Researcher: The binder covers a patch of strands and loops where hydrophobic side chains lie among acidic ones. The target is the membrane-bound lysozyme inhibitor of c-type lysozyme from Pseudomonadota.

Target: MRQMRQSRARSEGGAALLWALTLVTAGPSVAAAPWPFEGVWDCEVGTFTFTGSDYDSGEAPMPIVDIAPEGDTFTLTFEDDYQLSLAMNPDGTMTWFSPVSGDSFLCRRTP

Starting binder, 70 residues: ELIVNGIRLKNFEVPPGYRVIEARHIRSLRFLIAAENKDGDILYYLIDLRKGEREIISASEFMEYMLKAQ

Predicted complex (target, then binder):
């Protein structure tokens, strides 16, 4: 017997239709425009890499769990509640600032 | 300011009356600093520049970091 079968007779097309649409939604196209601080930067003391999800200073990536923008300044929060301030400067450089220590580095984007 | 392994620790200052007696780059952007006053009291620091962290640590913690860096 093919009850499912019968149902199949009609559904095949339709369902499939879905076009799959679906598919589109499942795609990796969730890429929003990158944050202004994303990239590879020369920051005086080393090379720092920022993505939308990680901060890497050459040892291991630190996951970013929150990004709080205010104007051209972005406060990043990490898994251990550490926070870092990134300020985008008009000349295309970026100021890396630790509120914890008061350390500040001028970063230049690498080519 | 203090320079260790070619890296400038420009915001690192020891308390009044202290002078740096040990400075070591252990790995990546981490540094161990020991500072002594005239009475022989010693402060031990762990500095992590990738997070802008500066921590006063115990002598035993300092020795543990020194051993791990070998």
């Amino acid at each position: 017997m093919r009850q499912m079968r019968q149902s199949r007779a009609r559904s095949e097309g339709g369902a499939a239709l879905l076009w799959a649409l679906t598919l589109v939604t499942a795609g990796p196209s969730v890429a929003a425009a990158p944050w202004p601080f994303e990239g590879v930067w020369d920051c005086e003391v080393g090379t720092f890499t920022f993505t939308g999800s990680d901060y890497d200073s050459g040892e291991a990536p630190m996951p970013i769990v929150d990004i709080a923008p205010e104007g051209d300044t972005f406060t990043l929060t990490f898994e251990d509640d550490y926070q870092l301030s990134l300020a985008m400067n008009p000349d295309g450089t970026m100021t890396w600032f630790s509120p914890v220590s008061g350390d500040s580095f001028l970063c230049r984007r690498t080519p | 300011e203090l320079i260790v392994n070619g890296i400038r620790l420009k915001n690192f200052e020891v308390p009044p009356g202290y002078r740096v007696i040990e400075a070591r780059h252990i790995r990546s952007l981490r540094f161990l600093i020991a500072a002594e006053n005239k009475d022989g009291d010693i402060l031990y620091y762990l500095i992590d520049l990738r997070k802008g962290e500066r921590e006063i640590i115990s002598a035993s913690e300092f020795m543990e970091y020194m051993l791990k860096a070998q």

Modeller: Every structure and outcome here is a computed prediction, untested by experiment. Each variant builds on the running best. Replaced residues belong to the binder, and their contact partners to the target.

Researcher: How does L29D+R54H fare? Leu29 rests against Val45 and Phe48, and Arg54 forms a salt bridge with Asp103.

Modeller: It comes out behind in the prediction, with no reliable placement. A charge facing hydrophobic residues and a lost salt bridge are both plausible causes.

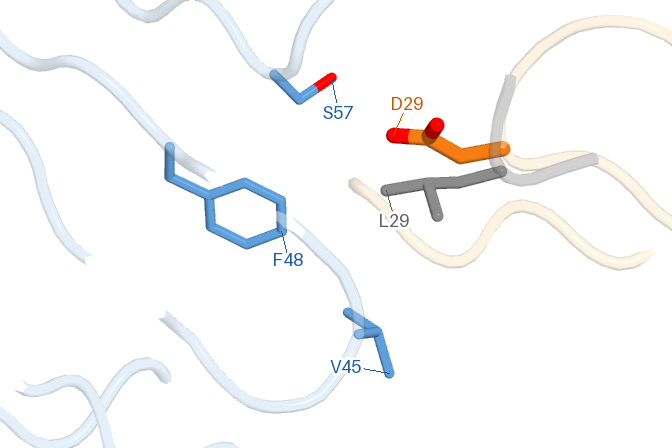
L29D is overlaid on the earlier pose near target Val45 and Phe48, with the old side chain gray, the new orange and target residues blue. The close-ups each come from a single predicted structure, whose polar contacts are dashed; the text counts only contacts that most of the models share.

Researcher: And R27E+L49E? Arg27 pairs with Glu59, while Leu49, in a loop, touches Val45 and Phe105.

Modeller: This is a poorer predicted binder, and its position is uncertain. Either new carboxylate might be repelled by the acidic surface.

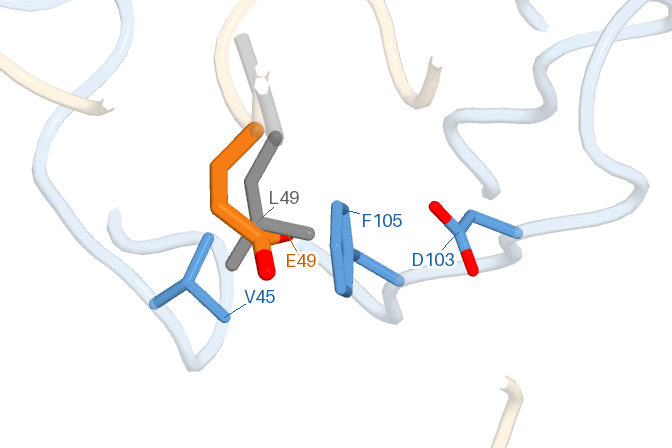
L49E is overlaid on the earlier pose beside target Val45, Asp103 and Phe105.

Researcher: What about L49K alone, at that same leucine?

Modeller: The modelled interface deteriorates, again without a dependable pose. With both charges faring poorly, the site probably prefers a hydrophobic side chain.

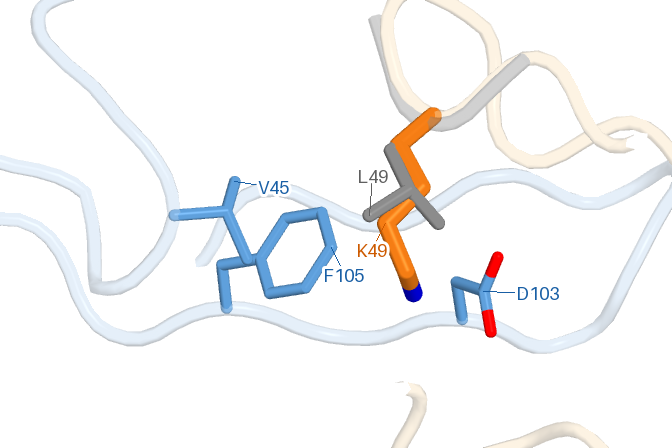
L49K is overlaid on the earlier pose beside target Val45, Asp103 and Phe105.

Researcher: R50S+R54Y? Arg50 touches Ser57 and Met62, pairs with Glu59 and hydrogen-bonds to Tyr55 through its backbone. Arg54 pairs with Asp103.

Modeller: It is predicted to bind worse and cannot be placed reliably. Losing either salt bridge could be responsible.

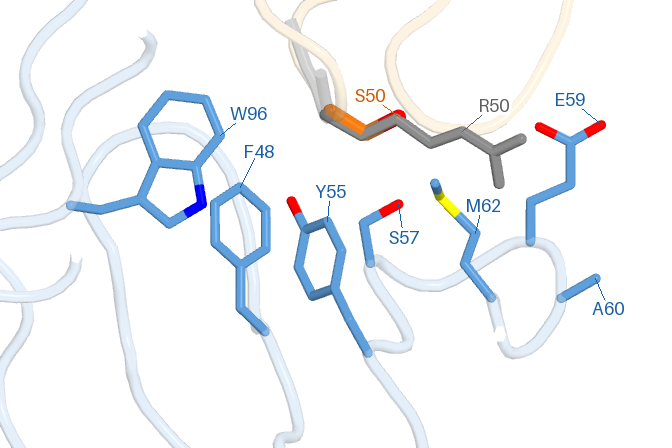
R50S is shown with target residues including Tyr55, Ser57, Glu59 and Met62.

Researcher: G52W+E53M changes the binder's fourth strand. The Gly52 backbone hydrogen-bonds to Ser98 and Ser101, and Glu53 grazes Tyr82 and Ser101.

Modeller: That variant falls behind in the prediction, with no trustworthy pose. Tryptophan may crowd the close backbone approach, though the methionine could also matter.

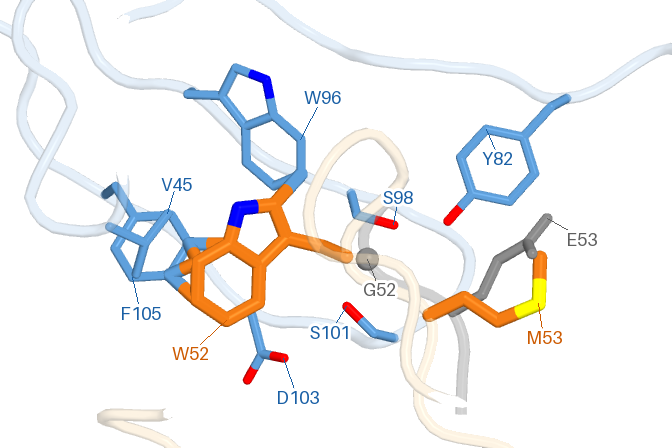
G52W+E53M is shown with target residues including Tyr82, Trp96, Ser98 and Ser101.

Researcher: What does R50Q do? It replaces the loop arginine that contacts Tyr55, Ser57, Glu59 and Met62.

Modeller: The modelled interface improves greatly, making this the running best. Gln50 hydrogen-bonds to Tyr55 and lies against Tyr55 and Tyr82, while its backbone bonds to Tyr82 and Ser98. Binder Leu29 reaches Trp96, and binder Ser28 and Leu49 gain hydrogen bonds to Ser57 and Ser101, respectively. A shorter, neutral amide seems to suit this aromatic site, outweighing losses such as the salt bridge from binder Arg54.

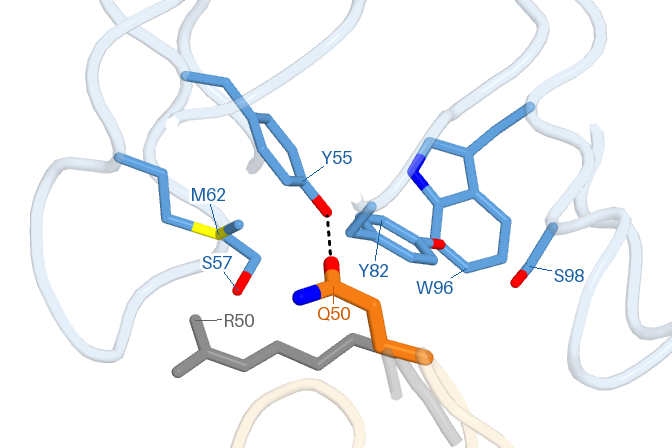
R50Q is shown near target Tyr55, Tyr82 and Ser98, with the old binder overlaid on the new pose.

Researcher: R24E+H25Q is in the first strand. Arg24 has no lasting contact, and His25 touches Val45.

Modeller: It is a better predicted binder, and both replacements carry forward. Gln25 hydrogen-bonds to the Val45 backbone, while Glu24 has no steady partner. Binder Ser28 gains Val45 and binder Gln50 gains Trp96, although binder Arg27 loses its salt bridge. The new hydrogen bond may help, but neither replacement is isolated.

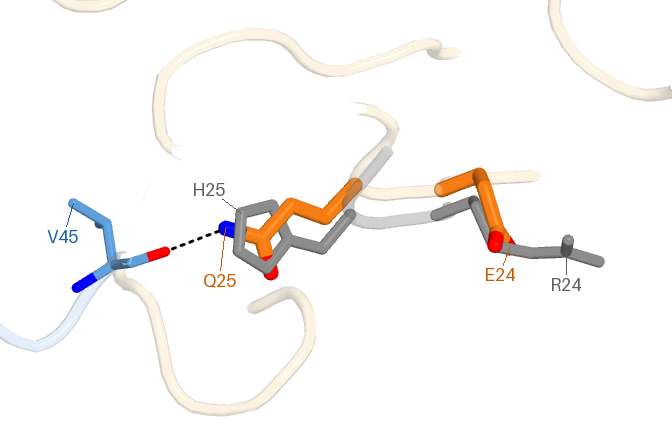
R24E+H25Q is shown with target Val45.

Researcher: And L29I? Leu29 now sits against Val45, Phe48 and Trp96.

Modeller: It is predicted to bind far worse. Ile29 keeps Val45 and Phe48 but misses Trp96, and binder Ser28 loses Val45. Branching nearer the backbone probably spoils the fit.

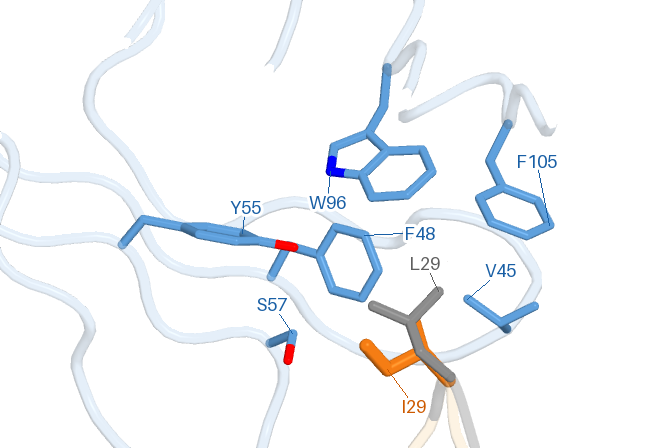
L29I is shown with target residues including Val45, Phe48 and Trp96.

Researcher: R27L+L29F replaces that same leucine, along with an arginine that only brushes Gly58 and Glu59.

Modeller: The prediction puts it behind. Leu27 touches Glu59, and Phe29 meets Phe48 and Ser57 but leaves Val45 and Trp96. The ring may fit poorly where leucine sits, though Leu27 could contribute.

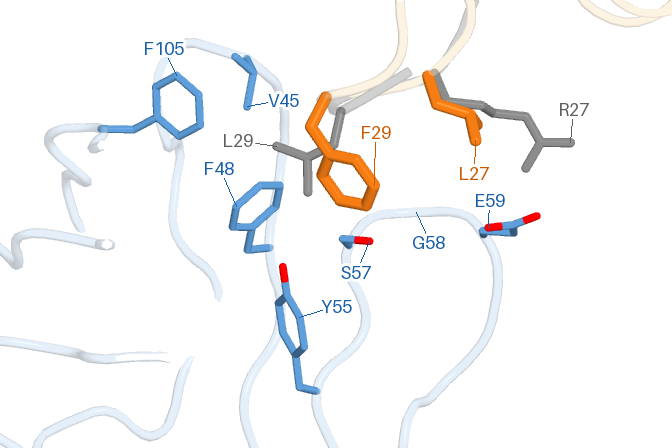
R27L+L29F is shown with target residues including Phe48, Ser57 and Glu59.

Researcher: K10R? In the running best, this loop lysine just skims Gly102 and Asp103.

Modeller: Predicted binding is about the same, so lysine stays. Arg10 only grazes Asp103, suggesting a peripheral position.

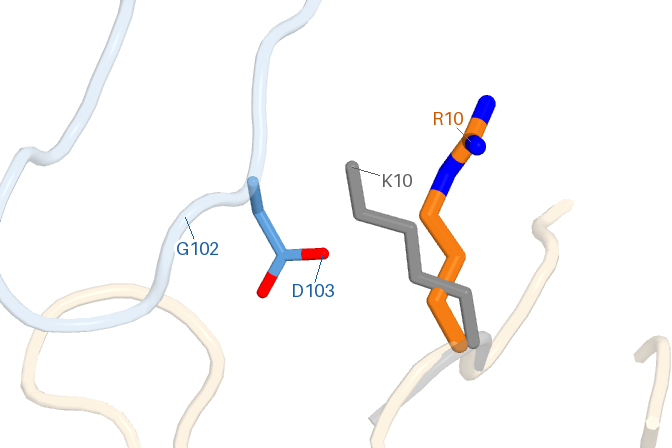
K10R is shown with target Gly102 and Asp103.

Researcher: What of Q50M+G52Q? Gln50 engages Tyr55, Tyr82, Trp96 and Ser98, while Gly52 now scarcely reaches Ser101.

Modeller: The modelled interface deteriorates sharply, leaving no reliable pose. Methionine lacks the amide's hydrogen bonding, and a side chain at position 52 may again cause crowding. Either could explain it.

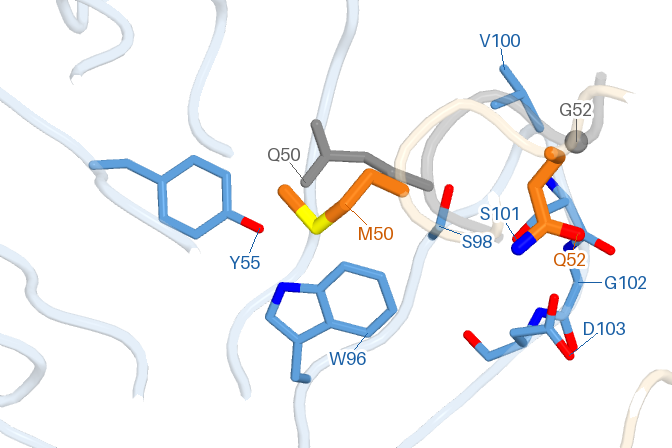
Q50M+G52Q is overlaid on the earlier pose near target Tyr55, Trp96, Ser98 and Ser101.

Researcher: R30G+Q50G changes that glutamine too, plus the second-strand arginine that pairs with Glu59.

Modeller: This is a far poorer predicted binder. The pose shifts, Gly30 has no steady contact, and Gly50 makes only a backbone hydrogen bond to Tyr55. Binder Arg54 regains Asp103, but binder Asn11 and Gln25 lose their hydrogen bonds. The deleted side chains probably help hold the binder in position.

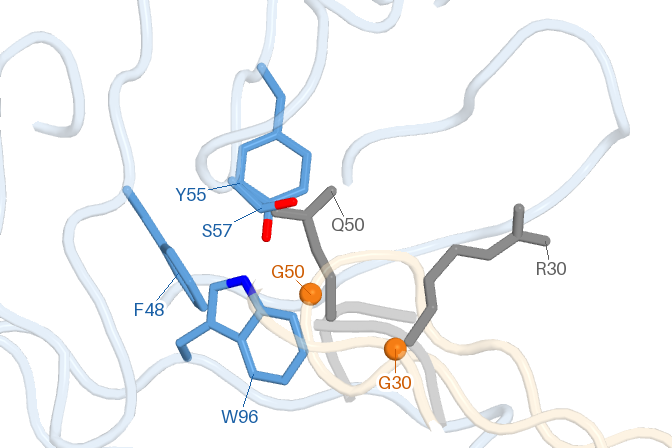
R30G+Q50G is shown near target Tyr55 and Trp96, with the old binder overlaid on the new pose.

Researcher: Q25M+L29M? Gln25 bonds to the Val45 backbone, and Leu29 contacts Val45, Phe48 and Trp96.

Modeller: It comes out far behind in the prediction. Met29 keeps those partners and adds Phe105, but Met25 hardly reaches Val45, and binder Ser28 loses it. The missing hydrogen bond or methionine's flexibility may outweigh the added packing.

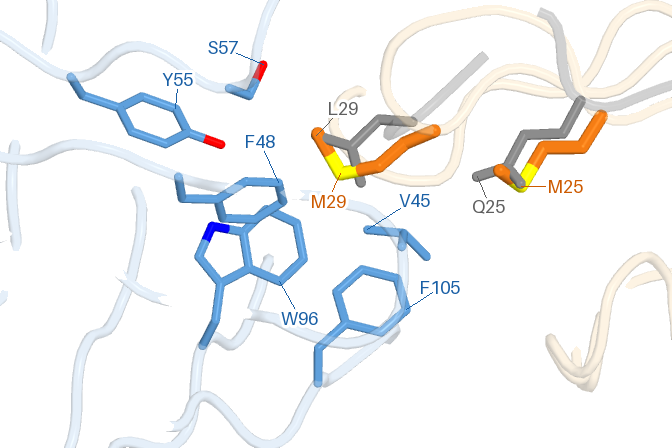
Q25M+L29M is shown with target residues including Val45, Phe48, Trp96 and Phe105.

Researcher: I7T+L49H alters loop residues. Ile7 touches Val45, while Leu49 now lies against Asp103, its backbone bonded to Ser101.

Modeller: Predicted binding is much worse. Thr7 adds a hydrogen bond to the Glu44 backbone, and His49 bonds to Asp103 and touches Phe105. Other contacts appear too, but binder Ser28 and Leu29 both lose Val45. The polar gains apparently cannot make up for that packing.

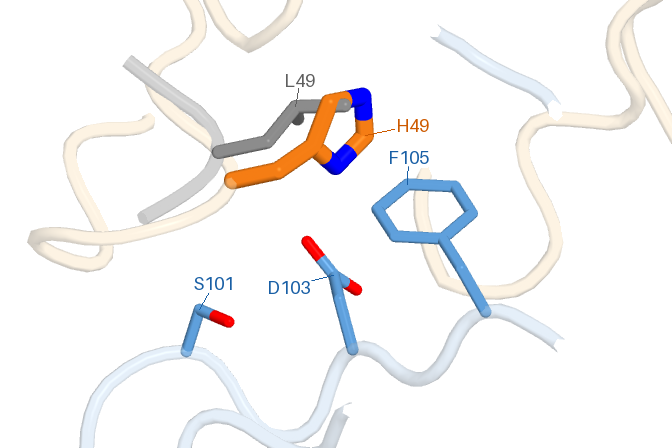
L49H is shown with target Ser101, Asp103 and Phe105.

Researcher: What about R27E alone, where Arg27 lightly touches Gly58 and Glu59?

Modeller: It comes out level in the prediction and is not kept. Glu27 lies against Glu59 despite their like charges, so the position seems tolerant in this design.

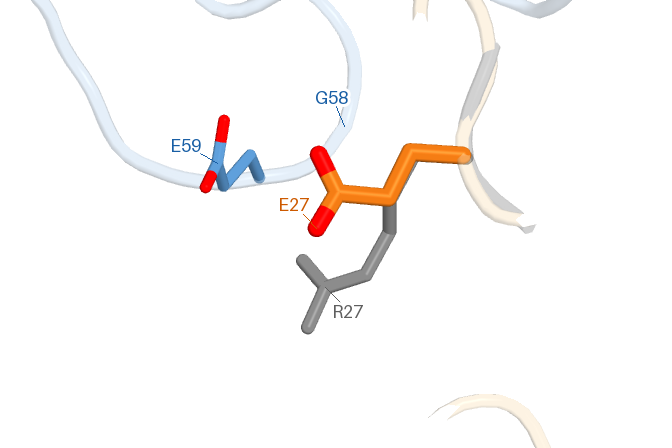
R27E is shown with target Gly58 and Glu59.

Researcher: And R27H+L49N, replacing that arginine and the leucine beside Ser101 and Asp103?

Modeller: The variant is predicted to bind far worse, and its placement is unresolved. Since position 27 tolerates glutamate, losing the hydrophobic leucine is the likelier cause, though not an isolated one.

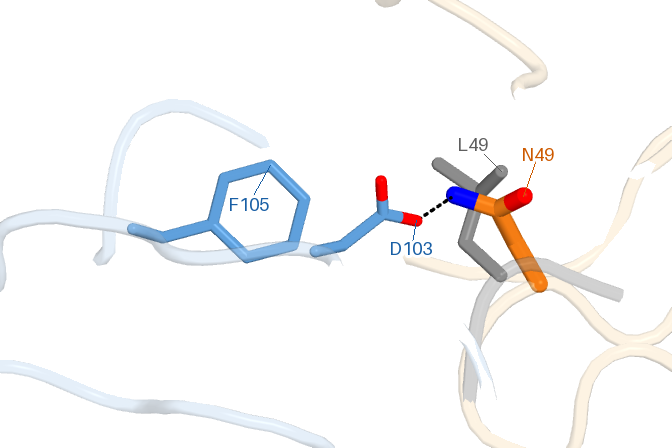
L49N is shown with target Asp103 and Phe105.

Researcher: S28P+Y45F? Ser28, in a loop, touches Val45 and bonds to the Ser57 backbone. Binder Tyr45, in the third strand, has no stable contact.

Modeller: The modelled interface improves, and both replacements join the running best. Pro28 nestles against Val45, Gly46 and Gly58, while binder Phe45 has no steady partner. Proline may fit the glycine-lined surface and stiffen the loop, although an indirect effect of Phe45 is possible.

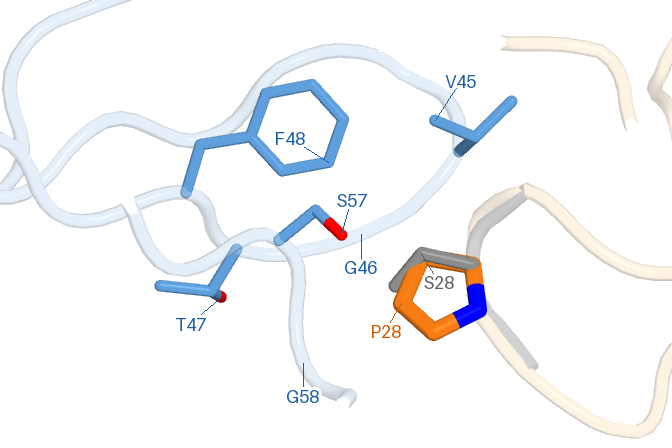
S28P is shown with target residues including Val45, Gly46 and Gly58.

Researcher: How about R30K, where Arg30 lies against Glu59 in a salt bridge?

Modeller: The prediction is essentially unchanged, so arginine remains. Lys30 makes the same contacts, suggesting that either positive side chain serves.

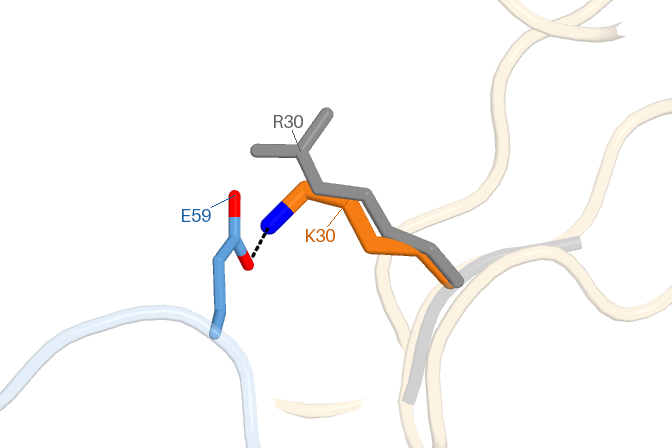
R30K is shown with target Glu59.

Researcher: Which design is best overall?

Modeller: The one carrying R24E+H25Q+S28P+Y45F+R50Q. It is predicted to bind far better than the start, with a confidently modelled interface.

Final binder: ELIVNGIRLKNFEVPPGYRVIEAEQIRPLRFLIAAENKDGDILYFLIDLQKGEREIISASEFMEYMLKAQ

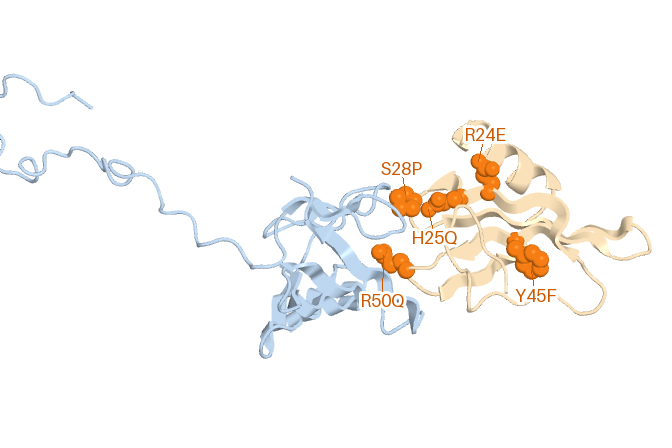
The final complex has the target in pale blue and the binder in pale orange, with side chains that differ from the start as orange spheres.

Researcher: What does this target want from a binder?

Modeller: The predictions favor glutamine at binder position 50, hydrogen-bonding and packing among target Tyr55, Tyr82 and Trp96. They favor leucine at 29 against target Val45, Phe48, Trp96 and Phe105, where even isoleucine fares far worse, and leucine at 49 beside target Ser101 and Asp103.

Around target Val45, they support binder Gln25 for a hydrogen bond and Pro28 for packing, though each arrives with another replacement. Positive side chains at binder positions 30 and 51 pair with target Glu59 and Asp80, while binder positions 10 and 27 show some tolerance.

The predictions argue against charged or polar residues at 49, reshaping the side chain at 29 and, less certainly, adding bulk at 52. Extra contacts seem a poor trade when they disturb the packing around target Val45.